The target is the L-fuculose phosphate aldolase FucA from Pseudomonadota.

Target sequence: MTQDTTATRQSIIDGCLWMERVGLNQGTSGNISVRVESGLLITPSAVPYAKMTPAMICKIPLHGPPAADQQPSTEWQFHQSVLQARPDVDAVVHAHPANATAIAIQRRSIAAVHYMVAAFGGSNVPCTGYALFGSDALSVMVADAVKHRHGCLLANHGALTVGDTLDRALWRMQELENLARVMLLAEQSGTPVILSDADIAETLASFQGYGVRNTDP

Starting minibinder: SIFDDFKDLLMELHDEFGEMFYEDVRRYVQRLRRYRRGDNPEEDRRELEEFIEEILEEFPDEVAEVLRDQ

None of these binders was made or assayed; all structures and binding effects are predictions.

The first variant changed R to N at binder position 26, in helix 2. The arginine had salt-bridged target D90, packed against R35 and P87, and hydrogen-bonded to P87's backbone. The result was a predicted loss. Asparagine kept the P87 contacts but not the salt bridge, which probably mattered.

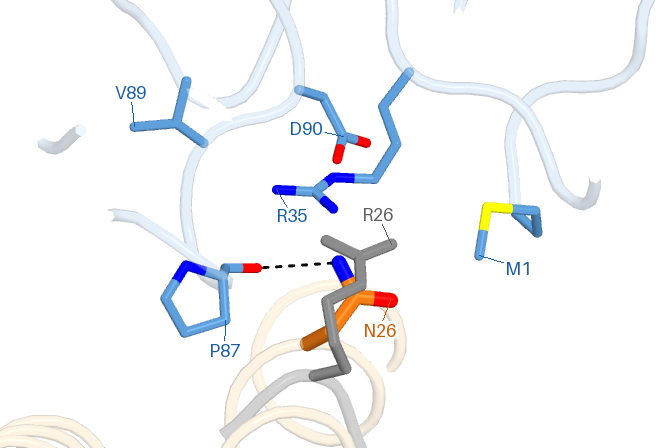
R to N at position 26 near target R35, P87 and D90, with the old side chain gray, the new one orange and target residues blue. Here and below, any dashes link polar atoms that lie close in one sampled model; some don't hold up in repeat predictions, and the text doesn't count them.

The next variant combined H to A at position 14, Y to N at 22 and V to A at 25. All had rested against target P87, with the tyrosine also reaching L62 and Q84, and the valine D88. A large predicted loss followed, with no reliable binding pose. Shrinking them together likely hollowed out the packing around P87.

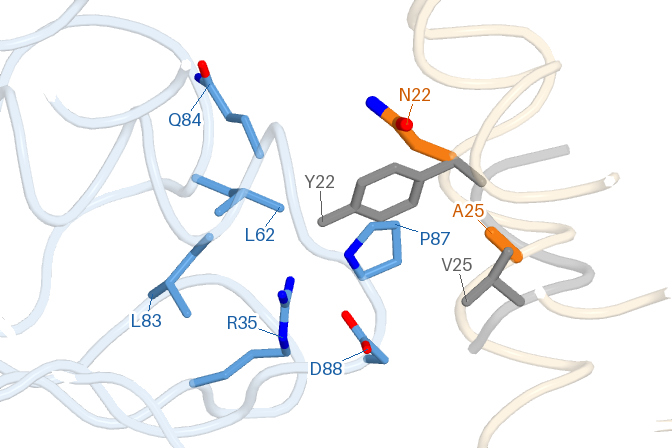
Y to N at position 22 and V to A at 25, near target L62, P87 and D88.

R to Q at position 36 replaced a helix 2 residue that only grazed target V212. Predicted binding was essentially unchanged, and the starting design remained the current lead. Glutamine made the same marginal contact.

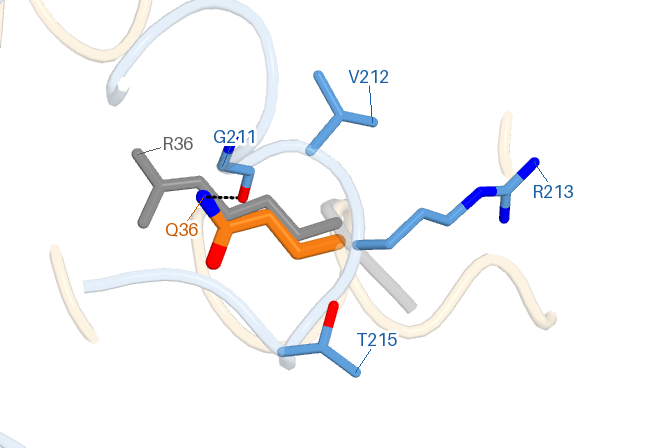
R to Q at position 36, near target V212 and R213.

Y to D at position 22 removed a helix 2 ring that lay against target L62, Q84 and P87 and hydrogen-bonded to R35 and the L83 backbone. Alone, it caused a large predicted loss. No dependable pose emerged, suggesting that a short, charged side chain suits this partly nonpolar patch poorly.

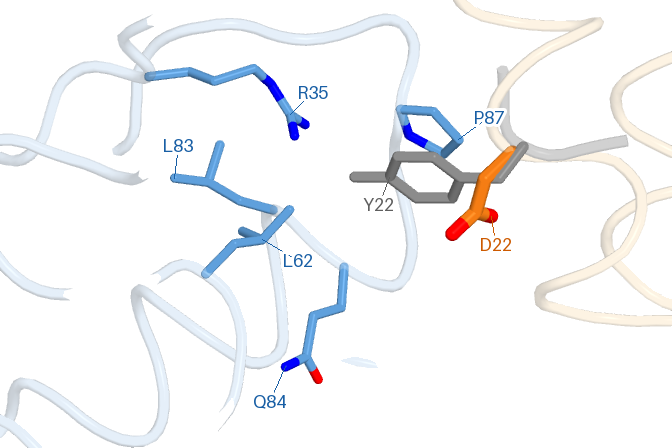
Y to D at position 22, near target R35, L62, Q84 and P87.

Three helix 1 mutations came together: D to M at position 4, D to Y at 15 and E to R at 16. Binder D4 had brushed target Q208, D15 had packed against target K147, and E16 had no lasting contact. A predicted gain made this the current lead. Binder Y15 packed against target K147 and H148 and hydrogen-bonded to the K147 backbone, while the other replacements made little or no contact. The ring was a plausible contributor, though it was not tested alone.

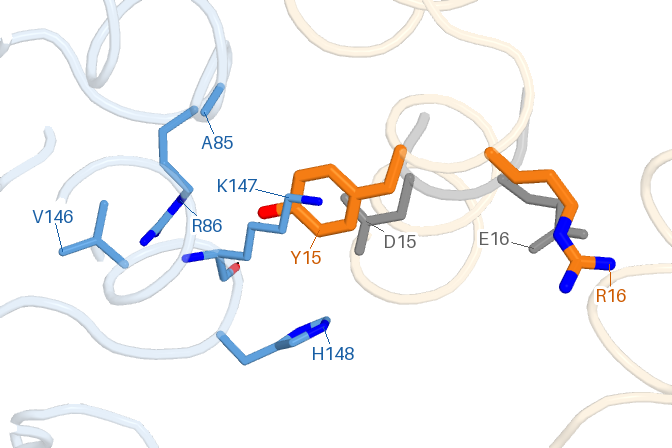
D to Y at position 15 and E to R at 16, near target K147 and H148.

E to I at position 12 altered a helix 1 residue at the fringe of target H148. This brought a predicted loss. Isoleucine found no stable partner, and binder M11 lost its packing against target R86, but such small shifts did not clearly explain the result.

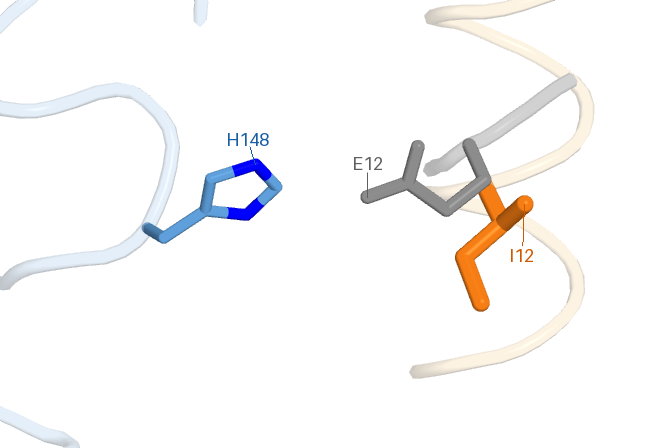
E to I at position 12, near target H148.

Y to F at position 22 deleted the hydroxyl from the ring that packed against target L62, Q84 and P87 and hydrogen-bonded to R35. The variant showed a predicted gain and became the current lead. Phenylalanine gave up the hydrogen bond but kept the packing, so the ring appeared to be what counted.

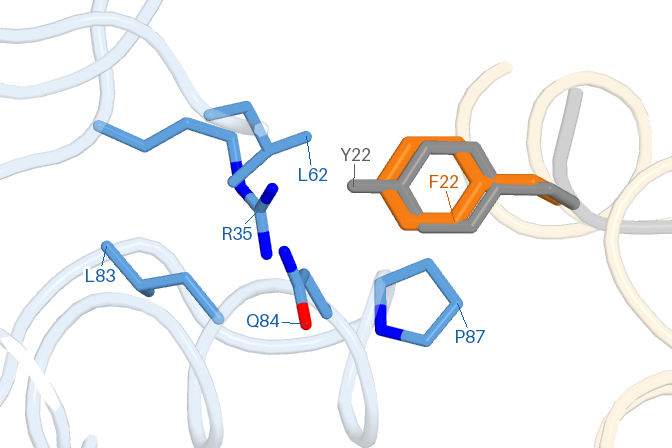
Y to F at position 22, near target R35, L62, Q84 and P87.

In helix 2, Q to K at position 30 replaced a residue in glancing contact with target M1. Predicted binding held about level, and the mutation was not kept. Lysine made no persistent contact, consistent with a peripheral position.

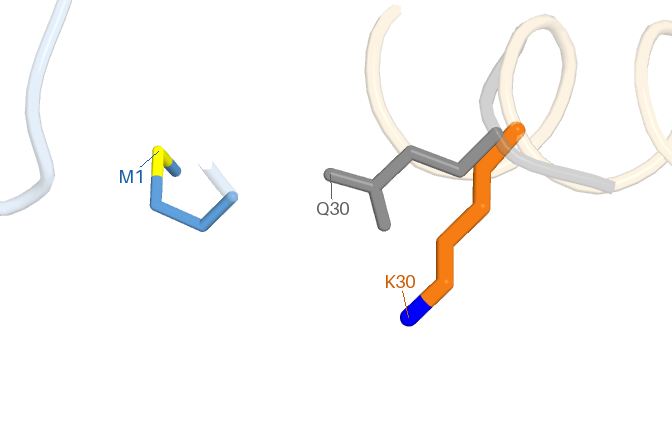
Q to K at position 30, near target M1.

Another variant joined K to R at position 7, Y to D at 15 and F to H at 22. The lysine had salt-bridged target D88, the tyrosine had lain against K147 and H148, and the phenylalanine against L62, Q84 and P87. The predicted loss was large. Binder R7 lost the salt bridge, and H22 retained only target P87. Binder D15 formed a salt bridge with target K147 but no longer reached H148. The new charge pair apparently could not offset the combined losses.

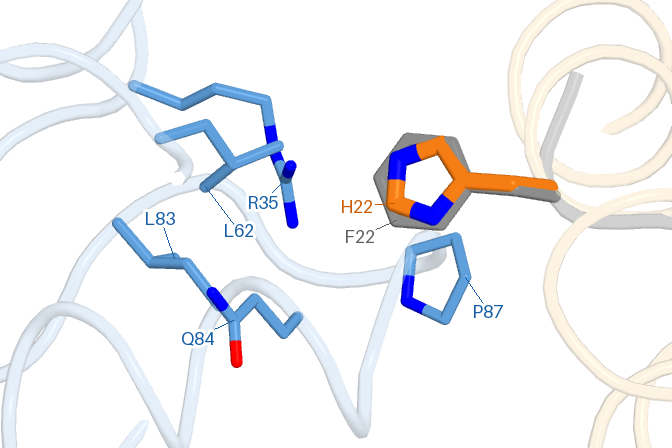
F to H at position 22, near target L62, Q84 and P87.

Next came M to R at position 4, E to G at 19, R to K at 36 and R to E at 37. Binder M4 had skimmed target Q208 and D216, while E19, in a loop, had no regular partner. Binder R36 had salt-bridged target D216 and contacted the like-charged R213, which binder R37 also grazed. Together they gave a predicted gain and were carried forward. Binder R4 packed against target Q208 and salt-bridged D216, K36 kept its bridge to D216 without contacting R213, and G19 and E37 had no steady partners. Better charge matching may have helped, but no mutation could be credited individually.

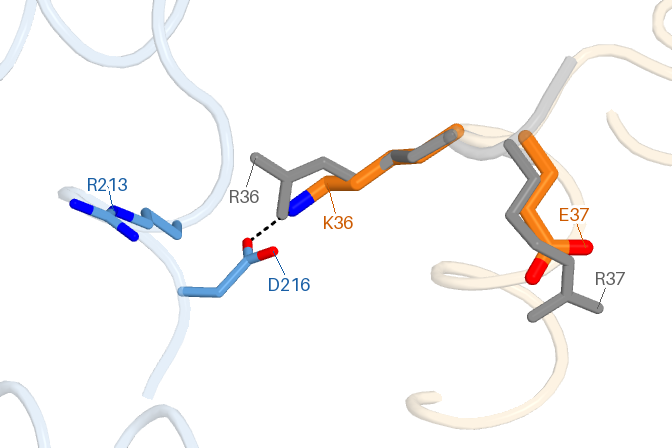
R to K at position 36 and R to E at 37, near target R213 and D216.

R to S at position 4, H to I at 14 and F to D at 22 were then combined. The arginine had engaged target Q208 and D216, the histidine P87 and the Q84 and A85 backbones, and the phenylalanine L62, Q84 and P87. This produced a large predicted loss and no credible pose. Aspartate at 22 might have sufficed, given its earlier effect alone.

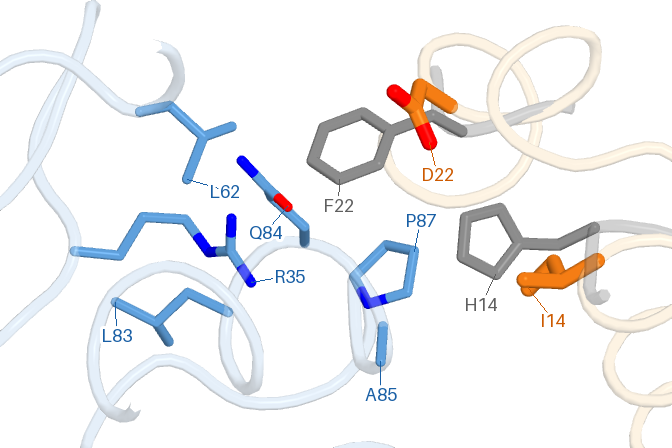
H to I at position 14 and F to D at 22, laid onto the current lead's pose near target L62, Q84, A85 and P87.

A further variant carried R to D at position 4, H to F at 14, Y to D at 15 and F to Y at 22. The old residues had contacted, respectively, target Q208 and D216; Q84, A85 and P87; A85, K147 and H148; and L62, Q84 and P87. Again the predicted loss was large, and the pose was uncertain. Possible causes included an acid facing target D216 and the removal of histidine's hydrogen-bonding groups.

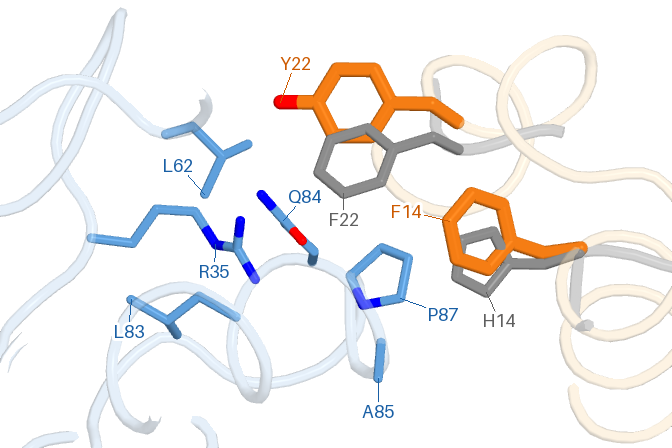
F to Y at position 22 and H to F at 14, overlaid on the current lead's pose near target Q84, A85 and P87.

R to N at position 26 was tried on the current lead, where arginine still engaged target D90 and P87. This time the predicted loss was large. No pose could be trusted, and the contacts did not explain why the penalty exceeded the earlier one.

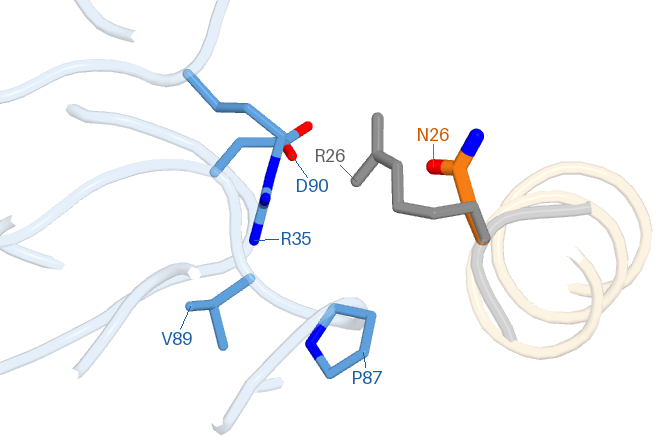
R to N at position 26, placed in the current lead's pose near target R35, P87 and D90.

The following variant grouped K to R at position 7, E to Y at 12, R to K at 26 and K to F at 36. Binder E12 had hydrogen-bonded to target H148, and the others had salt-bridged target D88, D90 and D216, respectively. A large predicted loss resulted, without a convincing pose. Disturbing so many polar contacts was the likely cause, with each mutation's share unknown.

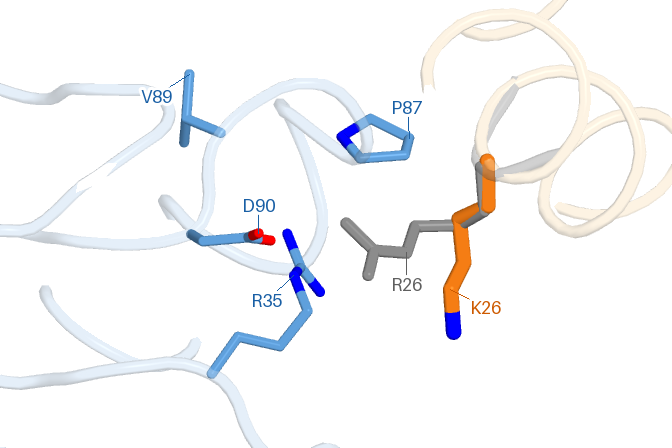
R to K at position 26, superimposed on the current lead's pose near target R35, P87 and D90.

Y to W at position 15 enlarged a ring that packed against target A85, K147 and H148 and hydrogen-bonded to the A85 and K147 backbones. With a predicted gain, this became the current lead. Tryptophan kept the A85 hydrogen bond and the packing against K147 and H148, which its broader face may have covered better. Elsewhere, binder R33 picked up a salt bridge with target D164, while binder H14 lost its hydrogen bond to target A85.

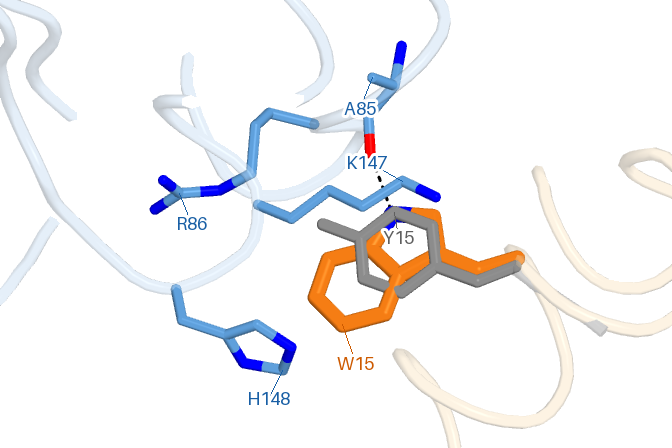
Y to W at position 15, near target A85, K147 and H148.

R to K at position 26 alone kept the positive charge of the residue that salt-bridged target D90 and hydrogen-bonded to the P87 backbone. It gave a large predicted loss, with no reliable pose. Charge alone seemed insufficient: arginine's longer reach and branched guanidinium group probably let it hold both partners, as neither lysine nor asparagine could.

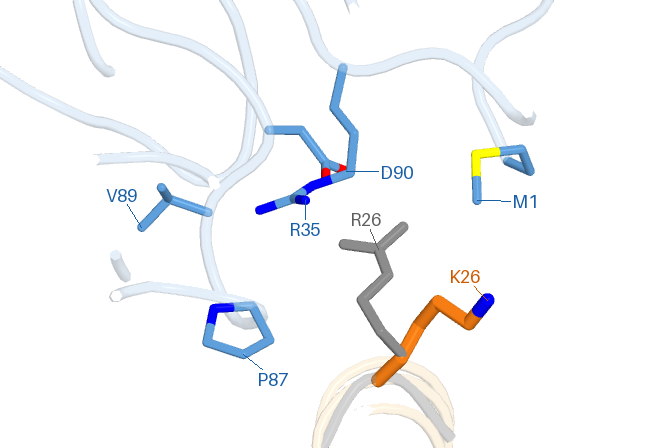
R to K at position 26, shown in the current lead's pose near target R35, P87 and D90.

The best design was the W15 variant, a large predicted gain over the start with a confidently modelled interface. It differed from the start by R4, W15, R16, G19, F22, K36 and E37.

Final sequence: SIFRDFKDLLMELHWRFGGMFFEDVRRYVQRLRRYKEGDNPEEDRRELEEFIEEILEEFPDEVAEVLRDQ

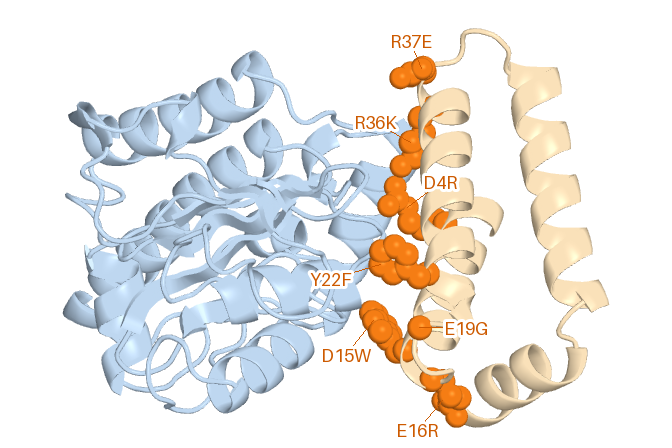
The whole final complex, with the target pale blue, the binder pale orange and side chains that differ from the start as orange spheres.

Overall, the predictions favored close packing around the target's P87 and D88 loop, supplied by binder M11, H14, F22, V25 and V29, although M11 and V29 were never varied and H14 and V25 changed only in combinations. The clearest preferences were phenylalanine at binder position 22 against target L62, Q84 and P87, arginine at 26 for target D90 and the P87 backbone, and a large aromatic at 15, preferably tryptophan, against target K147 and H148. Positive residues at binder positions 7, 33 and 36 complemented target D88, D164 and D216, with weaker evidence for their individual importance. The predictions argued against small polar or acidic residues at binder position 22, isoleucine at 12, and replacing R26, even with lysine.